# Designing a minibinder against a bacterial heptose adenylyltransferase

The target is D-glycero-beta-D-manno-heptose 1-phosphate adenylyltransferase, a bacterial enzyme that helps supply a sugar for lipopolysaccharide.

Target sequence: MALHTDKHVDFKDAATRSASLKEKGNSIVFTNGCFDVLHAGHIYYLLKAKQHGELLWMGLNSDRSVQSLKGPTRPIHSQDARAYVLSALECIDLITIFDENTPLALIEQIKPDIHVKGGDYDKKSLPEYPIVTSYGGEVIIESFLPGFSTSSILKKGEL

Starting binder, 63 residues: QLPAEMRRRIRIALRRRRVRGGEESDEDVFERAYKHFKAERGGRVNEKDYEEFRRLFRELLRQ

The predicted pose of the binder on its target:
């Protein structure tokens, strides 16, 4: 089944679309992830990310990218299904799917004003940090909401 | 346009202060905003750019 969303921006068009949005005065927040089997922790995180700018641009790992990172049993939901579900969230403005194992190439195209990473990272040690700061962007670390994970949901489903 | 780029950078910096609870001083917000603007320009800024950025920063603070 072919799923469609108006929020989708092809990787090849990301740079042009970003430049146009910035010319109109918008700030762009970028975050990335697999977002397979959505849970409250995902929503909490995305709402926090959206606070930092006018537009939230989601970099979504493709099925191939997820399989490379997490193994052949993942993702549970196809990239088109994941994008479709995410597009229903009011806080997400744009979605781009990428095949690479990291969002670095997509970040270089979008040049977001703010890149949000979830977790307890030292932001200066992230591969994204030198790229984002080189064009004047900012990296922000947002904490996860404890107690929610796709892995724990999948374990419960097995029982 | 360069003044439009400056305003956009200042608005981003002011929003970040608001999201973080407003504790950062005006001067610290200015310095952070200008640092990001300077990096976006590849370091290609001069005294007139700094003076204009300062002028626009003060203007936007009043809003």

The site on the target spans strand residues S27, I114, E138 and I140, helical residues such as K22, Q51, H52 and Y135, and loop residues including G53, D113 and G136. The binder faces it with two helices.

All structures and binding outcomes here come from computer prediction, and none has been measured. Each trial makes a substitution in the template, meaning the best design so far, and is compared with it.

## Trial 1: A4V

The binder's A4, in helix 1, has no consistent contact with the target. Is A4V an upgrade?

Result: No, the prediction is more of a sidegrade, and the template stays. Valine grazes the target's K22, E23 and G25, while the binder's R8 loses its hydrogen bond to the backbone of target N26. Extra bulk at this edge seems to offer little.

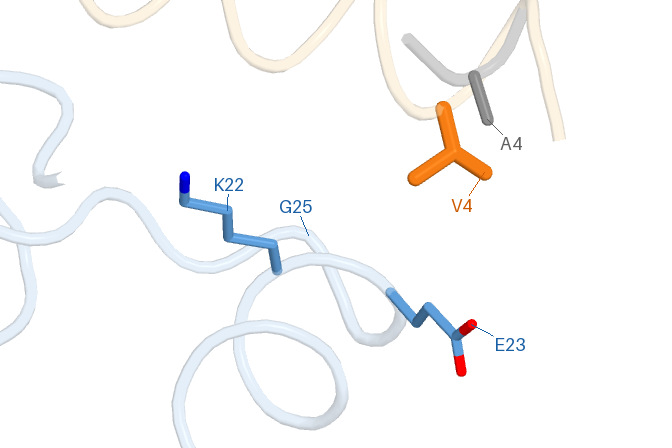
A4V beside target K22, E23 and G25, with the old side chain gray, the new one orange and target residues blue. Here and below, any dashes link polar atoms that lie close in one sampled model; the text counts only contacts that most of the models share.

## Trial 2: I12H

The binder's I12, in helix 1, rests against the target's S27 and D113. Does I12H damage binding?

Result: It does; predicted binding suffers badly, and I12 stays. The variant cannot be placed reliably, so its contacts are unknown. A polar ring probably fits poorly where a branched hydrocarbon sat.

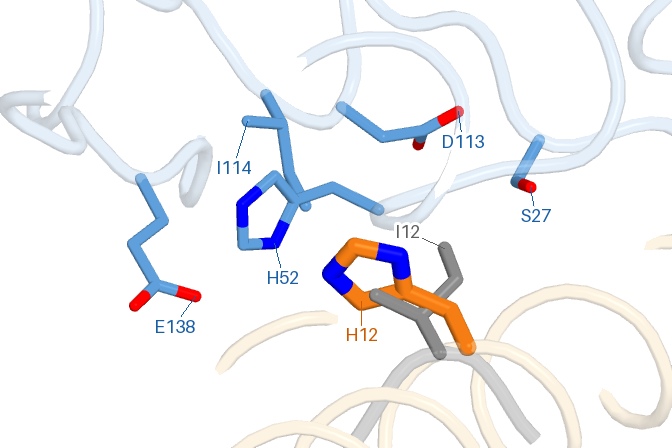
I12H with target S27, H52, D113, I114 and E138.

## Trial 3: E40D

The binder's E40, in helix 2, brushes the target's Y135 and G136. What happens to binding in the E40D variant?

Result: It likely drops sharply, so the template is kept. No trustworthy bound arrangement emerges. The shorter side chain may hold its negative charge awkwardly near the target's backbone, though glutamate's faint contacts hardly explain so large a loss.

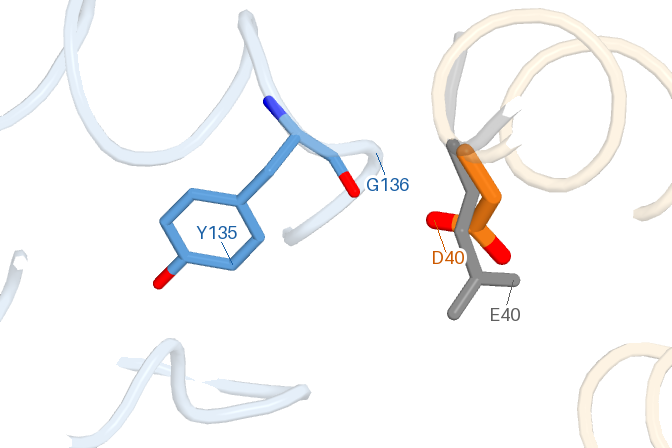
E40D, overlaid on the template's pose, with target Y135 and G136.

## Trial 4: R16N

In helix 1, the binder's R16 lies against the target's E138 and I140 and forms a salt bridge with E138, but it is also near the like-charged target K123. If the binder carried R16N, would binding get stronger?

Result: No, it is predicted to weaken instead, and the template stands. Asparagine only skims the target's H52, I114, E138 and I140, although the binder's R32 takes over the bridge to E138. A short polar group probably covers this partly hydrophobic patch poorly.

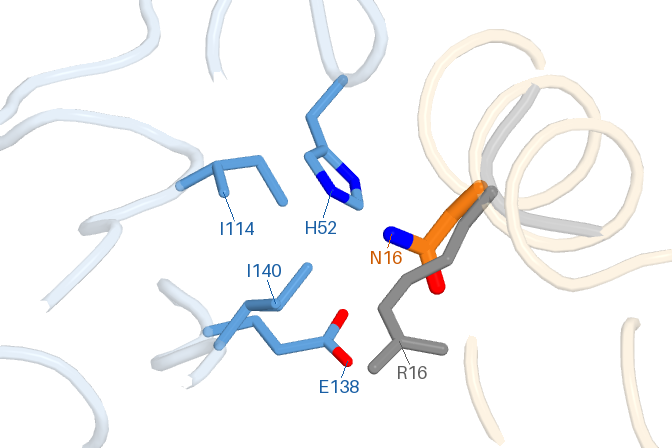
R16N with target H52, I114, E138 and I140.

## Trial 5: R11E

The binder's R11, in helix 1, makes only glancing contact with the target's G25. After R11E, how well does this binder bind?

Result: Probably far less well than before, so R11 remains. The modelled placement becomes uncertain. The old contact does not explain this, but reversing a charge could disturb the helix or its attraction to nearby target acids.

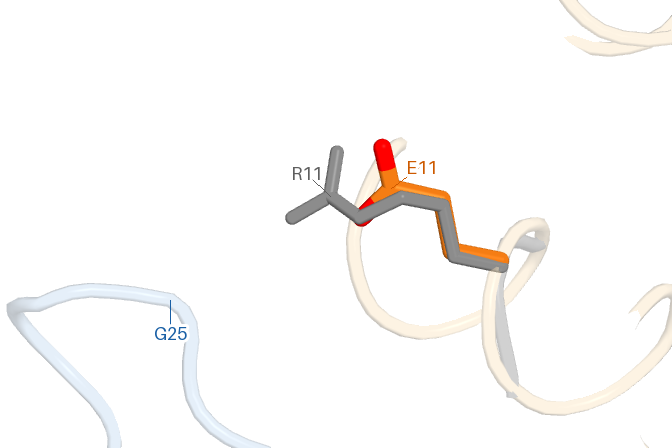
R11E, overlaid on the template's pose, with target G25.

## Trial 6: H36L

The binder's H36, in helix 2, hydrogen-bonds to the backbone of the target's G136 and G137 and leans on G136 and E138. Is H36L an upgrade?

Result: No, it is a large predicted downgrade and is dropped. Leucine retains only a light touch on target G136. Its side chain cannot form hydrogen bonds, which likely leaves this polar stretch without a partner.

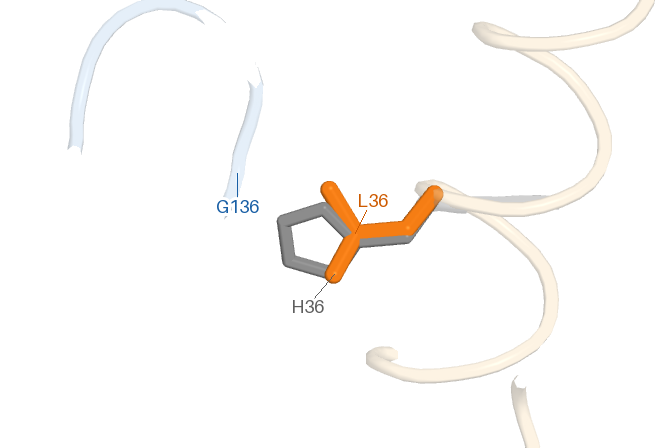
H36L near target G136, with the template overlaid on the variant's pose.

## Trial 7: R9L

In helix 1, the binder's R9 forms a salt bridge with the target's D113 and a hydrogen bond to the backbone of its G136. Does R9L damage binding?

Result: It does; modelled binding suffers, and R9 is retained. Leucine makes neither interaction and just grazes target D113, which now has the binder's negative E40 nearby. The binder's R8 and R15 also lose hydrogen bonds to the target's backbone. A hydrocarbon may be a poor match for this polar spot.

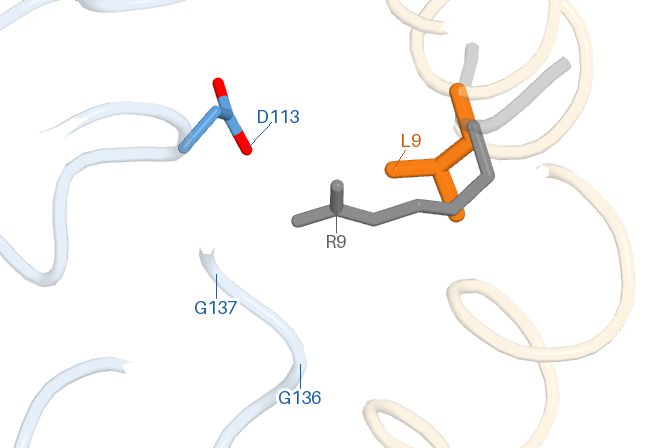
R9L with target D113, G136 and G137.

## Trial 8: R9H

The binder's R9 still links the target's D113 and G136. What happens to binding in the R9H variant?

Result: It likely stays put, as does the template. Histidine touches both target residues lightly, and the binder's R8 and R15 lose the same hydrogen bonds as with leucine. The salt bridge therefore appears dispensable. Polarity may be what separates histidine from leucine, but the contacts do not settle it.

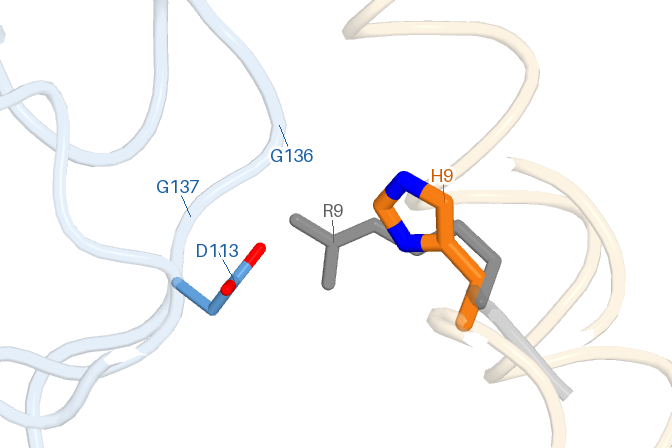
R9H with target D113, G136 and G137.

## Trial 9: R16L

The binder's R16 lies across the target's E138 and I140, pairing with E138 while close to the positive target K123. Would R16L make binding stronger?

Result: Yes, it is predicted to get stronger, and R16L enters the template. Leucine nestles against the target's H52 and I114, and the binder's R32 picks up the bridge to E138. Asparagine also removed the charge and allowed that handover, so the gain probably comes from leucine's hydrophobic fit.

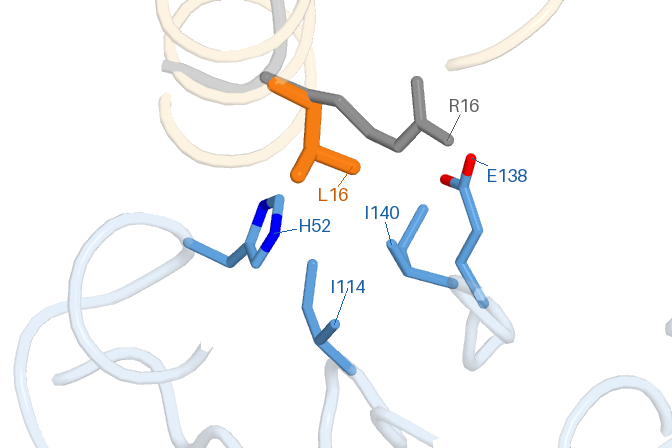
R16L with target H52, I114, E138 and I140.

## Trial 10: E40N

The binder's E40 sits in loose contact with the target's Y135 and G136. After E40N, how well does this binder bind?

Result: Probably better than before, and E40N joins R16L in the template. Asparagine hydrogen-bonds to the backbone of target Y135. Its amide can donate a hydrogen bond, which a charged carboxylate cannot. That may explain why it fares so differently from the similarly sized aspartate, though that was tried on an earlier template.

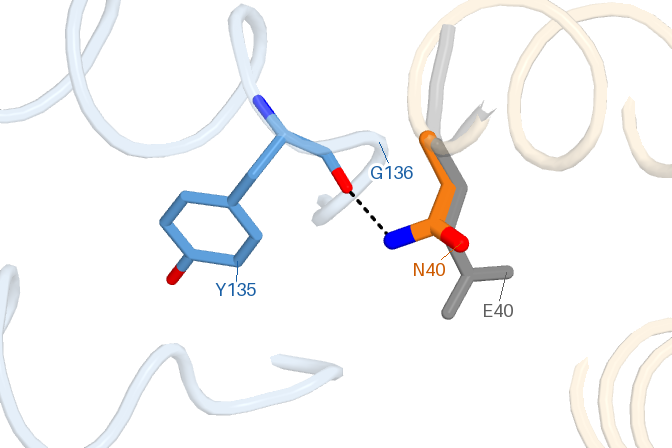
E40N with target Y135 and G136.

## Trial 11: R15D

In helix 1, the binder's R15 hydrogen-bonds to the backbone of the target's Q51 and G53 and lies along its H52 and G53. Is R15D an upgrade?

Result: No, the prediction is a steep downgrade, so R15 stays. The variant has no dependable position on the target. Aspartate lacks arginine's reach and hydrogen-bond donors, and it would likely be repelled by backbone oxygens and the nearby target E54.

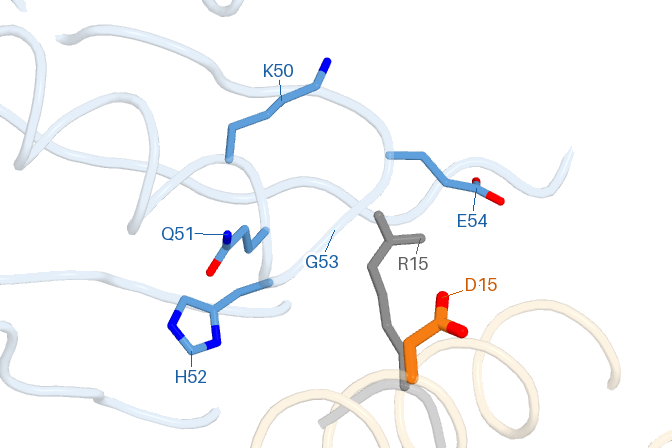
R15D with target K50, Q51, H52, G53 and E54.

## Trial 12: A39K

The binder's A39, in helix 2, lightly meets the target from T133 to G136. Does A39K damage binding?

Result: It doesn't; predicted binding is stable, and the template is unchanged. Lysine settles against the target's T133, S134 and G136, while the binder's H36 loses its hydrogen bond to target G137. The gain and loss may cancel.

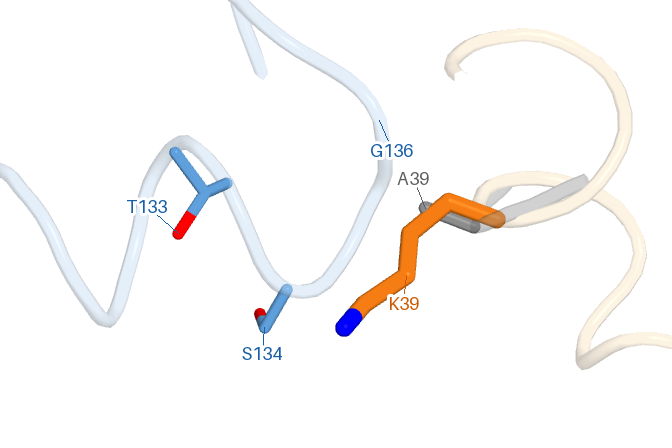
A39K with target T133, S134 and G136.

## Trial 13: R20K

The binder's R20, in helix 1, has no lasting target contact in this template. What happens to binding in the R20K variant?

Result: It likely holds level, and R20 is kept. Lysine finds no regular partner either and preserves the charge, so the interface probably changes little.

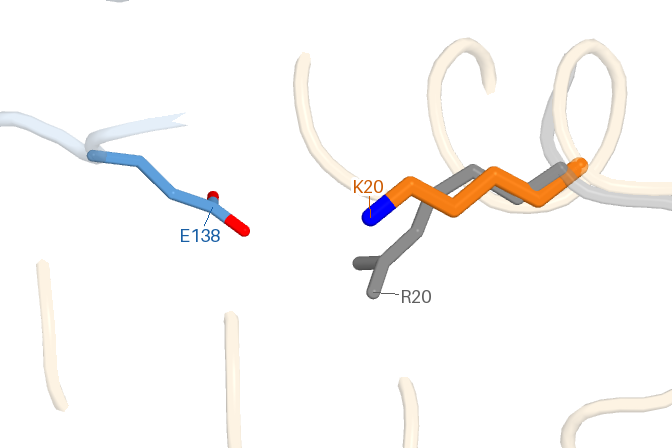
R20K with target E138.

## Trial 14: L16H

In the current template, the binder's L16 presses against the target's I140. If the binder carried L16H, would binding get stronger?

Result: No, it is expected to weaken greatly, so L16 remains. Histidine only brushes the target's H52, E138 and I140. The binder's R32 loses its bridge to target E138, and its H36 loses hydrogen bonds to target G137 and E138. A polar ring here seems both to fit poorly and to unsettle helix 2.

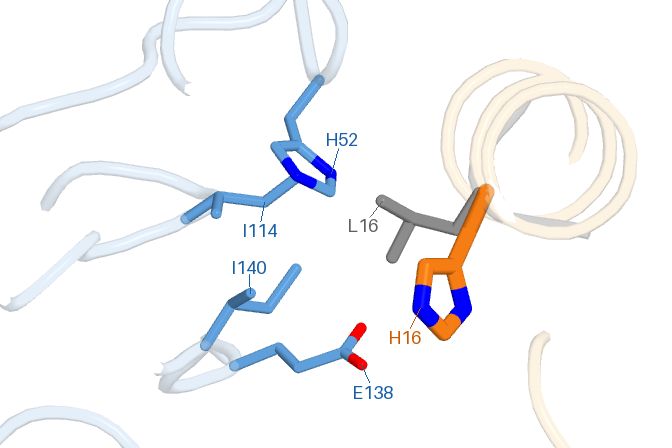
L16H with target H52, I114, E138 and I140.

## Trial 15: L16V

The binder's L16 again starts in contact with the target's I140. After L16V, how well does this binder bind?

Result: Probably about as well as before, and the template keeps leucine. Valine preserves the contact with target I140, though the binder's H36 loses its hydrogen bond to target E138. Across the variants at position 16, aliphatic character appears to matter more than exact size.

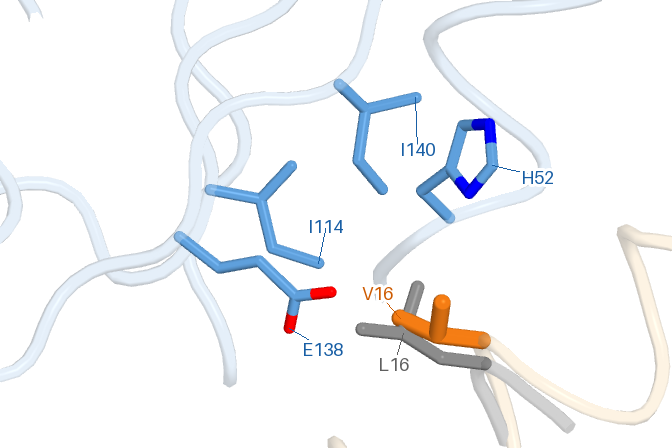
L16V with target H52, I114, E138 and I140.

## Trial 16: A39N

The binder's A39 sits lightly against the target's T133, S134, Y135 and G136. Is A39N an upgrade?

Result: No, it is a major downgrade in the prediction, and A39 stays. The binder no longer docks convincingly. Size alone is an unlikely cause, since lysine was tolerated. Asparagine favors helices less than alanine or lysine does, which may matter at this position, but the contacts give no answer.

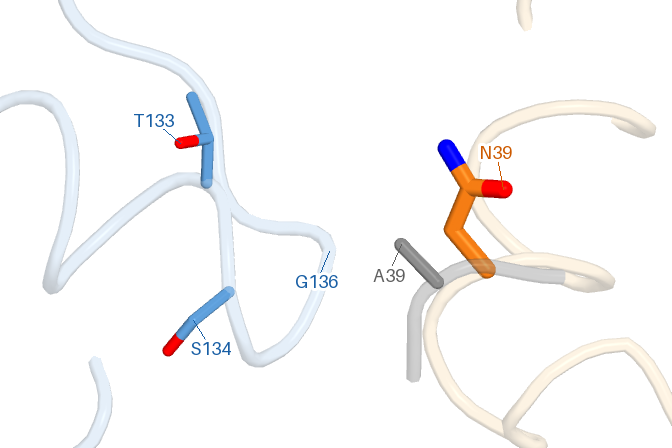
A39N with target T133, S134 and G136.

## Trial 17: H36N

The binder's H36 now hydrogen-bonds to the target's E138 as well as the backbone of its G136 and G137, and rests on G136 and E138. Does H36N damage binding?

Result: It doesn't; predicted binding improves greatly, and H36N is carried forward. Asparagine gives up the backbone bonds but still contacts target G136 and hydrogen-bonds to target E138. The binder's R20 comes to rest on target I140 and its R32 on target E138, while its R9 loses the bridge to target D113. A smaller side chain that can still hydrogen-bond, unlike leucine, may let both helices seat better.

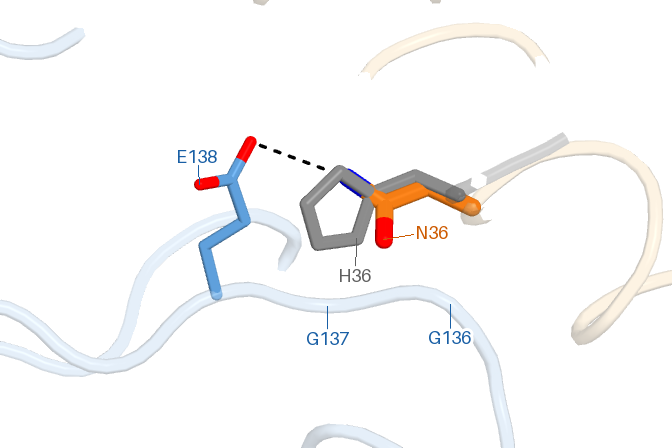
H36N with target G136, G137 and E138.

## Trial 18: R20K

In this template, the binder's R20 lies against the target's H52 and I140 and forms a salt bridge with its E142. What happens to binding with R20K now?

Result: It likely stays about the same, and R20 is retained. Lysine keeps the contacts with target H52 and I140 but lacks the bridge, suggesting that the side chain's hydrocarbon stem matters more than the ion pair.

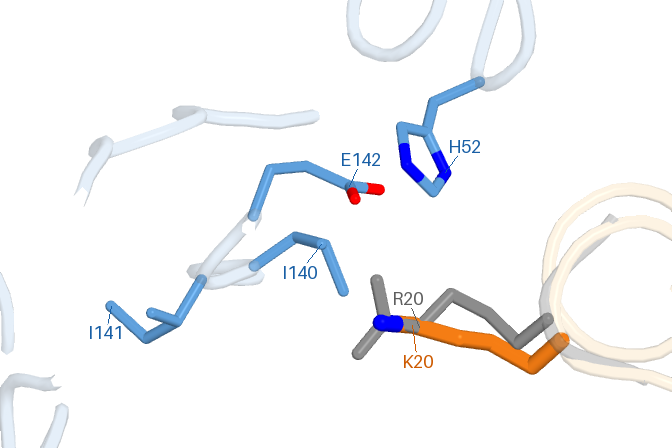
R20K with target H52, I140, I141 and E142.

## The final design

The best design overall is R16L/H36N/E40N. Its interface is modelled with confidence, and it is predicted to bind far better than the starting binder.

Final sequence: QLPAEMRRRIRIALRLRRVRGGEESDEDVFERAYKNFKANRGGRVNEKDYEEFRRLFRELLRQ

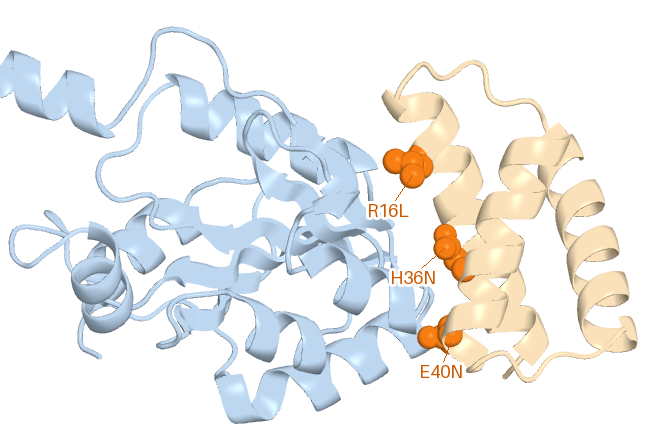
The whole final complex, with the target pale blue, the binder pale orange and the side chains that differ from the start as orange spheres.

## What this target wants

On helix 1, the predictions favor aliphatic side chains at the center: I12 against the target's S27, D113 and I114, and leucine or valine at position 16 against the target's I140. Long, positive residues surround them. The binder's R15 bonds to the backbone of target Q51 and G53, and arginine or lysine at position 20 covers target H52 and I140. The binder's R8 and V19 also contact the target, but neither was varied.

On helix 2, the predictions favor small, neutral hydrogen-bonding groups, with N36 meeting target E138 and N40 meeting the backbone of target Y135. The binder's R32, also never varied, supplies a salt bridge to target E138. Salt bridges from binder positions 9, 16 and 20 appear expendable.

The predictions disfavor acidic residues at binder positions 11, 15 and 40, histidine at 12 or 16, asparagine at 16 or 39, and leucine at 9 or 36. Broadly, they favor hydrocarbon over the target's hydrophobic strand residues and hydrogen-bond donors along its exposed backbone.